This post follows a minibinder designed against thioredoxin from Polyangiales.

Target sequence: MTILGGSSGFGPRGGDGKPPEVPVVTERDFEAKVLRSELPVLLEFFSARSAVSKQVATEVAAFAKDMTGKVAVYRVDADKSPIIVRQLRVQQIPTFMLFAEQRVADAQVGPLRKRDLQAMVEPFLPRQAGALKVPEVAQLLQKGAIAMVDTRDAGAFGRAHLPKATHIPLEEVKGRIAELYMLPGQPVLYCRSGDKTKELVAELAADGVEAAFMEGGLLAWEAEGLPIQRG

Starting binder sequence: SRRRRLERALDRLERELRRLARNPRERRVVDRVFAELYALPDEELEAMLREFERGSVNAFIRFARDHLGLEDFQIFAQLMVEEARQ

A model of the two together, with the target as the first chain:
């Protein structure tokens, strides 16, 4: 009985052991593939003259394969795309740049390992419906990955709310679904204590609309001493 | 082939949305979005369909956001939610 029987050469995982090469984008297709992408886009700026770029290529390709359907991964040849390099102010090779939410969301210089690339993209991966704790919400807001929706009544909102929160009263959310998708980040709903938005998020998920809510609501946010906007 | 399978899945979804559409404007909204969907590369289209098959409309609604004005986008988002309720 051989261990090699049946599993050699099958499927994307464990096929020939070589991940597909990472596609190169140029100034010609940058807008279509990077700026207009529906997925977060990770770019590696590389040069044929860089030994470091060559050394990381296999690990970057393996990361790209793991991220299929979640993050688009491309390379930019810094020697052949000087306009992109200048406009994005790339000064060192390799540089990794993340595009998400229609902007440059992060940039890191130097060789990155797969775990570093994972940490870089993690805040911007699509979120399933569910609860987020206040410290996690605060971190994601700082990174620009989420946008808060205050579902309390207008009077409560006017007195105090999370900075830059959009106001959509609880009973109006189901009729204003499109607005959730126009936010400058993934929608996270909150109410006073979290109970009402927990129920709403479950109802939205049943309709196929995946959104998250802040566990503990505004009360938990205030208990952490986090910033409040008035008016 | 992969492309043919993806296009058959798109065609099924397009037909259901057109059935749910209540007037010529709503049907034109569906046609507009699907014209752009058929132009997507296989990898992107497959990812969107896979997410939809898991019960999420988010990828399709986000796609439509980039191709429609606000009123037509609201129409498409509502049609997707109605289809998901089936």
């Amino acid at each position: 009985m051989t261990i090699l029987g049946g599993s050699s050469g099958f499927g994307p995982r464990g096929g020939d052991g070589k991940p597909p090469e990472v596609p190169v984008v140029t100034e010609r297709d940058f807008e279509a593939k990077v700026l207009r992408s529906e997925l977060p886009v990770l770019l590696e700026f590389f040069s044929a003259r860089s030994a470091v770029s060559k050394q990381v290529a296999t690990e970057v390709a393996a990361f790209a394969k793991d991220m299929t359907g979640k993050v688009a991964v491309y390379r930019v040849d810094a020697d052949k795309s000087p306009i992109i390099v200048r406009q994005l102010r790339v000064q060192q090779i390799p540089t990794f740049m993340l595009f998400a939410e229609q902007r440059v969301a992060d940039a890191q210089v130097g060789p990155l390992r797969k775990r570093d690339l994972q940490a870089m993209v993690e805040p911007f991966l699509p979120r399933q419906a569910g609860a987020l704790k206040v410290p996690e919400v605060a971190q994601l807001l700082q990174k620009g990955a989420i946008a808060m929706v205050d579902t309390r009544d207008a009077g409560a909102f006017g007195r105090a709310h999370l900075p830059k929160a959009t106001h959509i009263p609880l009973e109006e959310v189901k009729g204003r679904i499109a607005e959730l998708y126009m936010l400058p980040g993934q929608p996270v709903l909150y109410c006073r204590s979290g109970d009402k938005t927990k129920e709403l998020v479950a109802e939205l998920a049943a309709d196929g609309v995946e959104a998250a809510f802040m566990e503990g609501g505004l009360l938990a946010w205030e208990a952490e001493g986090l910033p409040i906007q008035r008016g | 082939s992969r492309r043919r399978r993806l296009e058959r899945a798109l065609d099924r979804l397009e037909r259901e949305l057109r059935r749910l559409a209540r007037n010529p404007r709503e049907r034109r909204v569906v046609d507009r979005v699907f014209a752009e969907l058929y132009a997507l590369p296989d990898e992107e289209l497959e990812a969107m369909l896979r997410e939809f098959e898991r019960g999420s409309v988010n990828a399709f609604i986000r796609f439509a956001r980039d191709h429609l004005g606000l009123e037509d986008f609201q129409i498409f988002a509502q049609l997707m939610v109605e289809e998901a309720r089936q």

Every structure here is a computer model, and whether each change helps or hurts binding is also a computed prediction that no experiment has confirmed.

## Mutant 1: positions 65, 73, 81 and 85

Four replacements arrive together: R to K at position 65, F to H at position 73, V to A at position 81 and R to K at position 85. Against the target, this mutant is likely much worse than the starting design, which stays the best design so far. In that design, the binder's R65 side chain hydrogen-bonds to the backbone of the target's Y181 and touches M182. F73 rests against A178, Y181 and M182, V81 touches D207, and R85 forms a salt bridge with D207. The model can't place the mutant reliably, so its new contacts can't be read. Histidine is more polar than phenylalanine, which may suit this greasy patch poorly, but the four effects can't be separated.

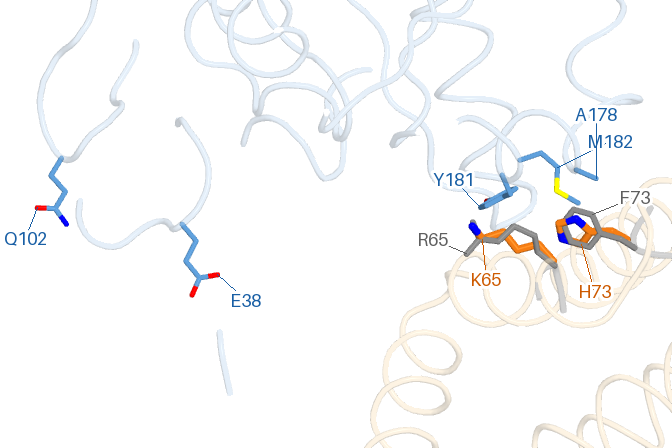
Close-up of R to K at position 65 and F to H at position 73, with the old side chains in gray, the new ones in orange and target residues E38, Q102, A178, Y181 and M182 in blue. Each close-up shows one of several predicted models, with close polar atoms joined by dashes; some don't hold up in repeat predictions, and the text doesn't count them.

## Mutant 2: positions 62 and 81

It is R to Y at position 62 with V to L at position 81 that is being evaluated, and the result is predicted to be a looser binder than the best design so far, so neither change is kept. R62, in the binder's fourth helix, lies against the target's Y181. In the mutant the binder shifts, and Y62 meets I177 and V209 instead. L81 trades D207 for A178 and E179. Elsewhere, A47 loses G69, F63 loses E38 and R85 loses its contact with D207. The larger leucine may contribute to the shift, though the pair doesn't show which replacement is responsible.

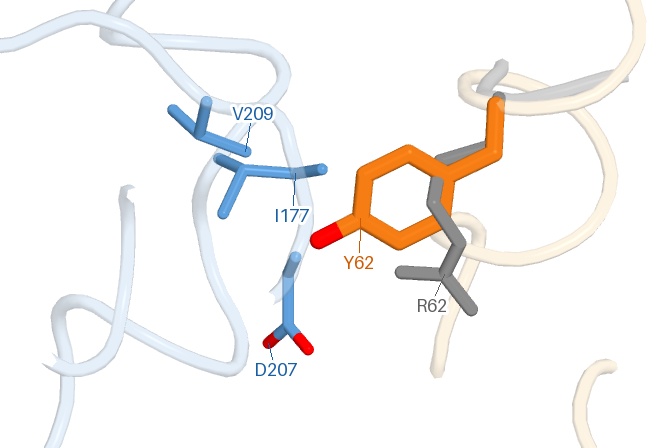
Close-up of R to Y at position 62, with the old binder laid onto the new pose and target residues I177, D207 and V209 drawn.

## Mutant 3: positions 56, 57, 66 and 74

This mutant combines S to A at position 56, V to F at position 57, D to A at position 66 and Q to V at position 74. Together they are thought to leave the binder far less able to bind the target, and the best design so far is unchanged. S56 sits in the loop before helix 4 and touches the target's E210. V57 touches G208 and V209, and its backbone hydrogen-bonds with the backbone of G208. Q74 lies on A178, while D66 sits near E38, a like charge. Removing that repulsion doesn't rescue the group. With no dependable pose, the contacts don't say which replacement does the damage.

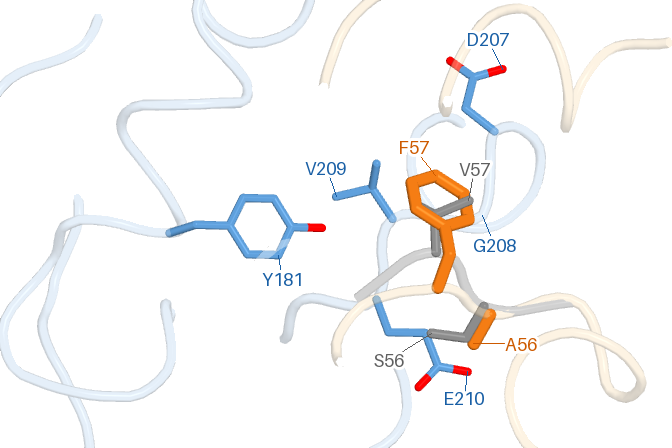
Close-up of V to F at position 57 and S to A at position 56, with the mutant laid onto the earlier design's pose and target residues Y181, D207, G208, V209 and E210 drawn.

## Mutant 4: positions 65 and 73

Binding to the target after R to E at position 65 and F to L at position 73 is, tentatively, much reduced, so the starting design remains the best. Both positions face the target's Y181 and M182: R65 through a side-chain hydrogen bond to the backbone of Y181 and contact with M182, F73 through contact with both residues and A178. Glutamate reverses the charge at 65, and leucine gives up the aromatic ring at 73. Either could plausibly weaken this patch, but the model settles on no trustworthy placement to show how.

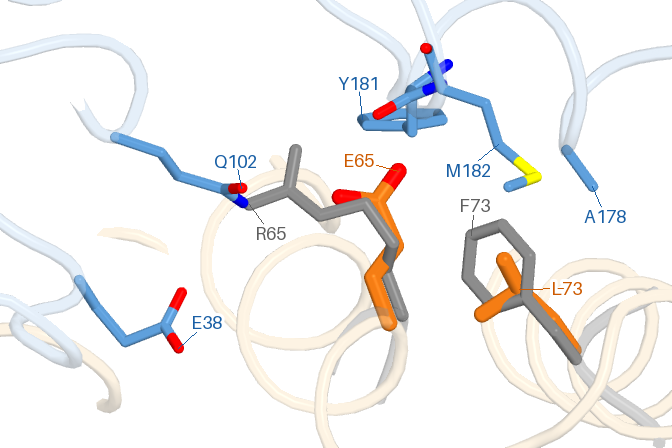
Close-up of R to E at position 65 and F to L at position 73, with the mutant laid onto the earlier design's pose and target residues E38, Q102, A178, Y181 and M182 drawn.

## Mutant 5: positions 61, 63, 66 and 77

Binding is evaluated for I to V at position 61, F to E at position 63, D to N at position 66 and A to G at position 77, a set predicted to hurt binding badly. The best design so far stands. Before the change, I61 touches the target's Y181, F63 touches E38, and A77, in helix 5, touches A178. The mutant's pose is too uncertain to interpret. One likely problem is F63E, which would bring a negative charge to the negatively charged E38, although the other three replacements may matter too.

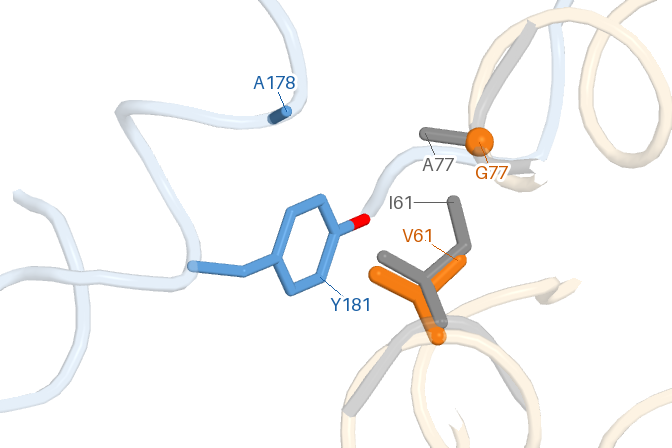
Close-up of I to V at position 61 and A to G at position 77, with the mutant laid onto the earlier design's pose and target residues A178 and Y181 drawn.

## Mutant 6: positions 61 and 63

Here I becomes P at position 61 and F becomes P at position 63. Against the target, the mutant is likely much worse than the best design so far, and it is set aside. Both positions lie within helix 4, where I61 meets the target's Y181 and F63 meets E38. Proline usually disrupts the middle of a helix, so the probable cost is to the binder's own shape as well as to these two contacts. No reliable pose emerges to test that idea.

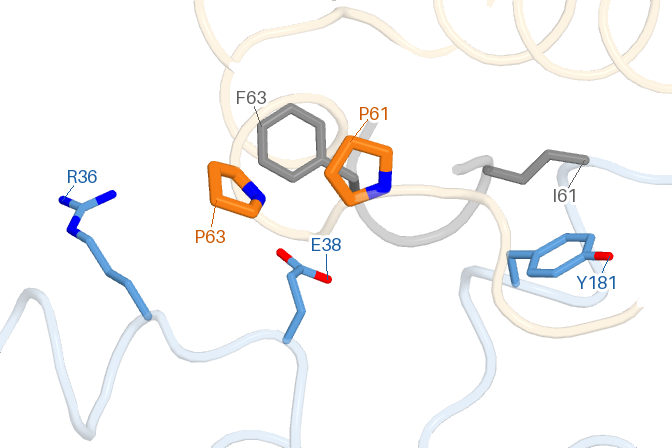
Close-up of I to P at position 61 and F to P at position 63, with the mutant laid onto the earlier design's pose and target residues R36, E38 and Y181 drawn.

## Mutant 7: positions 62 and 84

It is R to Y at position 62 with A to R at position 84 that is being evaluated, and the result is predicted to be a tighter binder than the starting design. It becomes the best design so far. Y62 keeps the contact with the target's Y181 that R62 had. At 84, near the end of helix 5, alanine only grazes D207 and G208, while arginine reaches both firmly. The binder shifts slightly in place, and A47 loses G69. A positive charge beside the negative D207 plausibly helps, but the two replacements aren't tested apart.

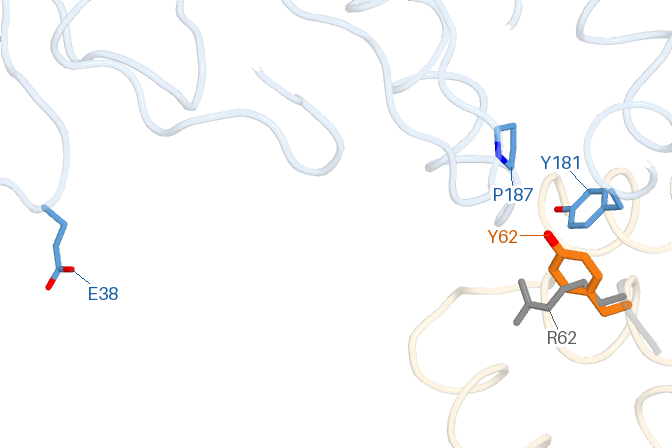
Close-up of R to Y at position 62, with target residues E38, Y181 and P187 drawn.

## Mutant 8: positions 58 and 77

With N to S at position 58 and A to V at position 77, the binder is thought to be better able to bind the target, and both replacements are carried forward. S58 keeps the hydrogen bond and contact with the target's Y181, but gives up N58's contact with E210 and its hydrogen bond to that residue's backbone. V77 keeps A178 and adds I177. The extra hydrophobic contact at 77 may outweigh what is lost at 58, though the pair leaves this open.

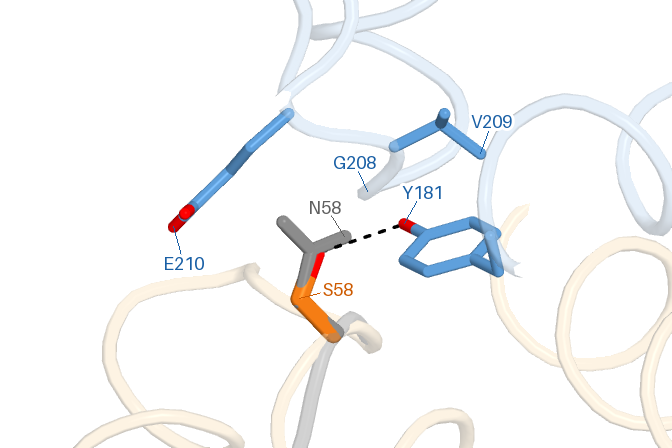
Close-up of N to S at position 58, with target residues Y181, G208, V209 and E210 drawn.

## Mutant 9: positions 51, 57, 58 and 61

This mutant carries E to Q at position 51, V to P at position 57, S to N at position 58 and I to L at position 61. Binding after these changes is, tentatively, much reduced, and none is kept. N58 hydrogen-bonds to the target's Y181 and E210, and L61 still touches Y181. Q51 removes a like charge near E210 but makes no lasting contact. P57 keeps G208 but loses V209 and the backbone hydrogen bond with G208. Proline has no backbone N–H to offer, a likely part of the problem. S56 also loses E210.

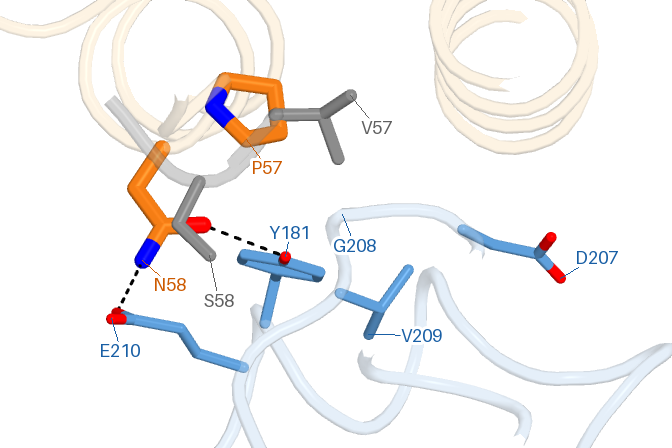
Close-up of S to N at position 58 and V to P at position 57, with target residues Y181, D207, G208, V209 and E210 drawn.

## Mutant 10: positions 46 and 57

Binding is evaluated for E to D at position 46 and V to F at position 57, a pair predicted to hurt binding severely, so the best design so far holds. Position 46, in helix 3, has no lasting contact with the target before or after. F57 keeps the backbone hydrogen bond with G208 and the contacts with G208 and V209, and adds D207. On paper the interface has lost nothing, so the contacts don't explain this result.

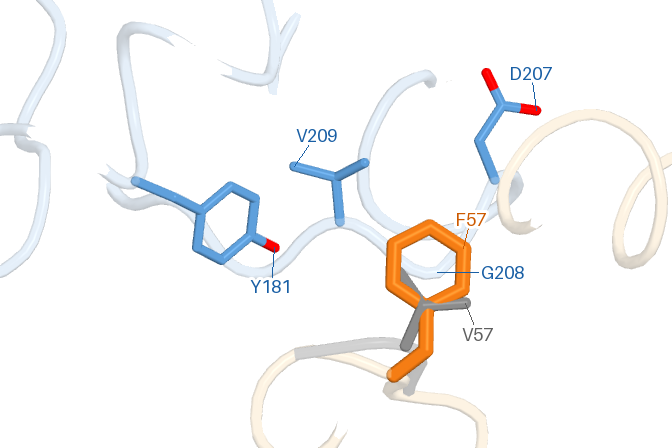
Close-up of V to F at position 57, with target residues Y181, D207, G208 and V209 drawn.

## Mutant 11: positions 46, 51, 57 and 61

The replacements are E to D at position 46, E to R at position 51, V to F at position 57 and I to A at position 61. Against the target, this mutant is likely better than the best design so far, and takes its place. R51 forms a salt bridge with the target's E210, where E51 had been a nearby like charge. F57 touches Y181, G208 and V209 and keeps its backbone hydrogen bond, while A61 still meets Y181. The binder shifts: S58 regains E210, and R85 loses a contact with D207. Since D46 and F57 fared badly without the other two, R51, A61 or both appear to make the difference, and the charge reversal at 51 is a plausible contributor.

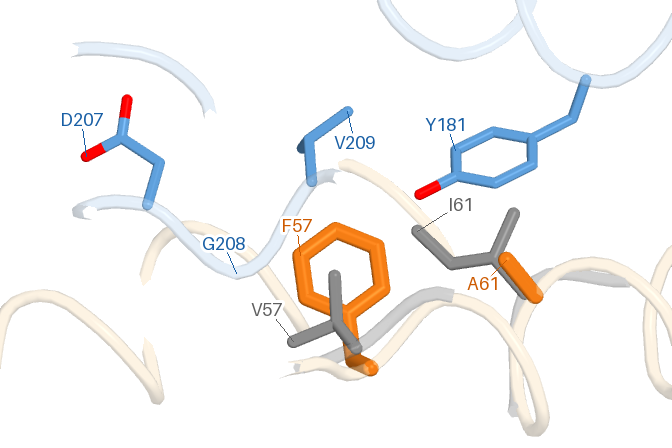
Close-up of V to F at position 57 and I to A at position 61, with the old binder laid onto the new pose and target residues Y181, D207, G208 and V209 drawn.

## Mutant 12: positions 57 and 77

It is F to Y at position 57 with V to F at position 77 that is being evaluated, and the result is predicted to be a much looser binder than the best design so far. Neither is kept. Y57 retains all of F57's listed contacts, including the backbone hydrogen bond with the target's G208. F77 holds I177 and A178 and adds Y181, yet V81 loses D207 and R84 loses both D207 and G208. The bulkier ring at 77 may crowd helix 5 away from that end of the site, but the pair doesn't prove it.

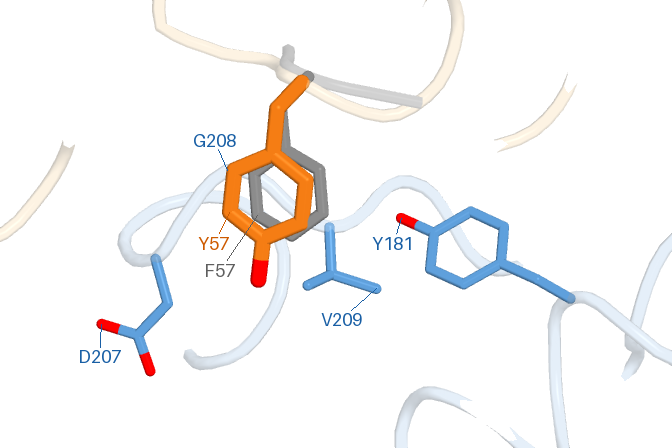
Close-up of F to Y at position 57, with target residues Y181, D207, G208 and V209 drawn.

## Mutant 13: positions 53 and 70

With E to R at position 53 and L to N at position 70, the binder is thought to be about as able to bind the target as before, and the best design so far is left as it was. Position 53 has no lasting contact with the target in either version. L70 lies at the edge of M182, and N70 touches it more firmly. The pose moves a little, and R85 regains contact with D207. Both positions seem peripheral, which would fit the small effect.

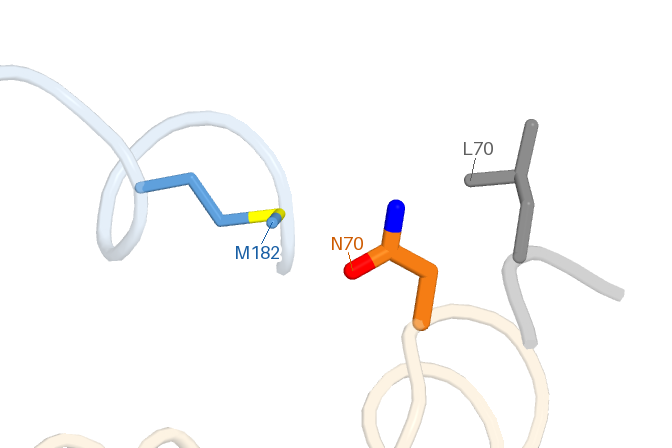
Close-up of L to N at position 70, with target residue M182 drawn.

## Mutant 14: positions 51, 53, 55 and 81

This mutant brings R to T at position 51, E to W at position 53, G to V at position 55 and V to I at position 81. Binding is, tentatively, much reduced, and all four are dropped. T51 can't replace R51's salt bridge with the target's E210. W53 finds no lasting contact, V55 loses G55's light touch on A205 and G208, and I81 keeps D207. The binder shifts, costing S56 its hydrogen bond to E210 and F57 its backbone hydrogen bond with G208. Losing the positive charge at 51 probably contributes, alongside changes that can't be separated from it.

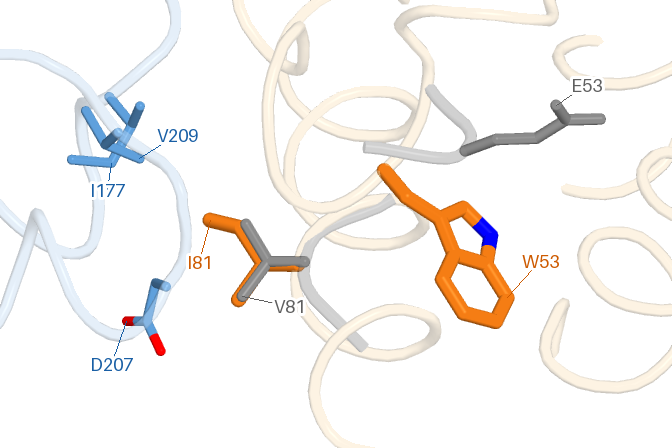
Close-up of V to I at position 81 and E to W at position 53, with the old binder laid onto the new pose and target residues I177, D207 and V209 drawn.

## Mutant 15: positions 55, 70, 73 and 85

Binding is evaluated for G to A at position 55, L to Y at position 70, F to N at position 73 and R to L at position 85, a group predicted to hurt binding greatly. The best design so far remains. F73 had covered the target's A178, Y181 and M182, and R85 had held a salt bridge with D207. Asparagine is polar and leucine uncharged, so neither offers the same chemistry. That is a reasonable suspicion only, because the mutant has no dependable pose.

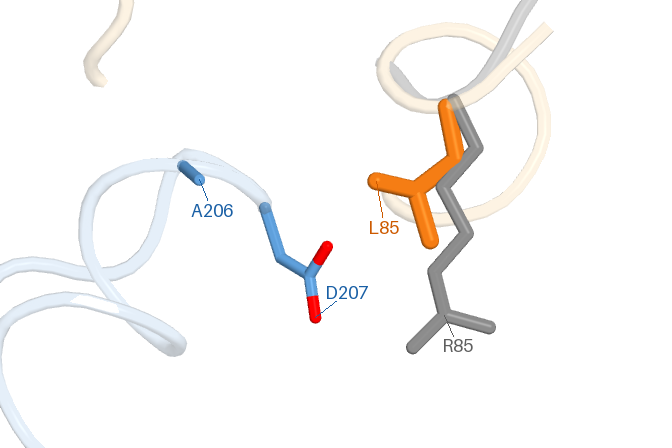
Close-up of R to L at position 85, with the mutant laid onto the earlier design's pose and target residues A206 and D207 drawn.

## Mutant 16: positions 54 and 85

Here R becomes T at position 54 and R becomes Y at position 85. Against the target, the mutant is likely worse than the best design so far, and neither replacement is kept. R54, at the end of helix 3, forms a salt bridge with the target's E38, while T54 makes no lasting contact. R85 pairs with D207, while Y85 only brushes it. Losing two charge pairs is a likely reason, with the share of each unknown.

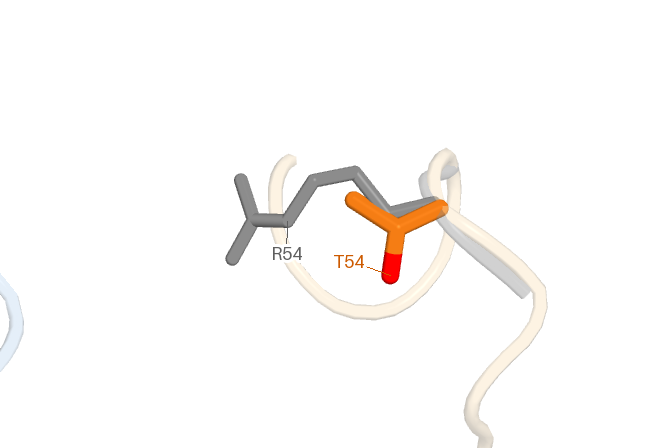
Close-up of R to T at position 54, with the old binder laid onto the new pose and no target residue close enough to be drawn.

## The overall best

The best design overall is mutant 11, which also carries the replacements kept from mutants 7 and 8. It is predicted to bind far better than the starting design.

Final binder sequence: SRRRRLERALDRLERELRRLARNPRERRVVDRVFAELYALPDEELDAMLRRFERGSFSAFAYFARDHLGLEDFQIFVQLMVEERRQ

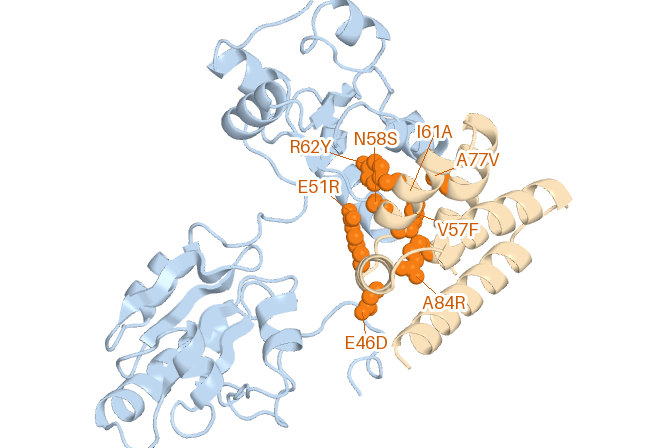
The whole final complex, with the target in pale blue, the binder in pale orange and the side chains that differ from the start as orange spheres.

## What this target wants from a binder

The predictions favor a hydrophobic center with positive charges around it. At the center, F73 covers A178, Y181 and M182. Histidine, leucine and asparagine there all appear in losing groups, so an aromatic, nonpolar side chain looks safest. V77 suits I177 and A178, while glycine and phenylalanine appear only in losing groups. Y62 and A61 both meet Y181 in the best design, but Y62 also appears in a losing pair, so its value may depend on its partners.

Around the center, the target's acidic residues favor arginine: R51 for E210, R54 for E38, and R84 and R85 for D207. Lysine, leucine and tyrosine at 85 all come in losing groups. R65 also looks worth keeping for its hydrogen bond to the backbone of Y181.

At the start of helix 4, S56 and S58 offer small polar side chains to E210 and Y181, and position 57 supplies a backbone hydrogen bond to G208. Phenylalanine works at 57 only alongside R51 and A61, so it is best treated as part of that set.

The main things to avoid are proline within helix 4 and new negative charge facing E38 or E210. Positions 53 and 70 look more forgiving, at least for R53 and N70 together. Most of these replacements were tested in groups, so single changes would be the clearest next check.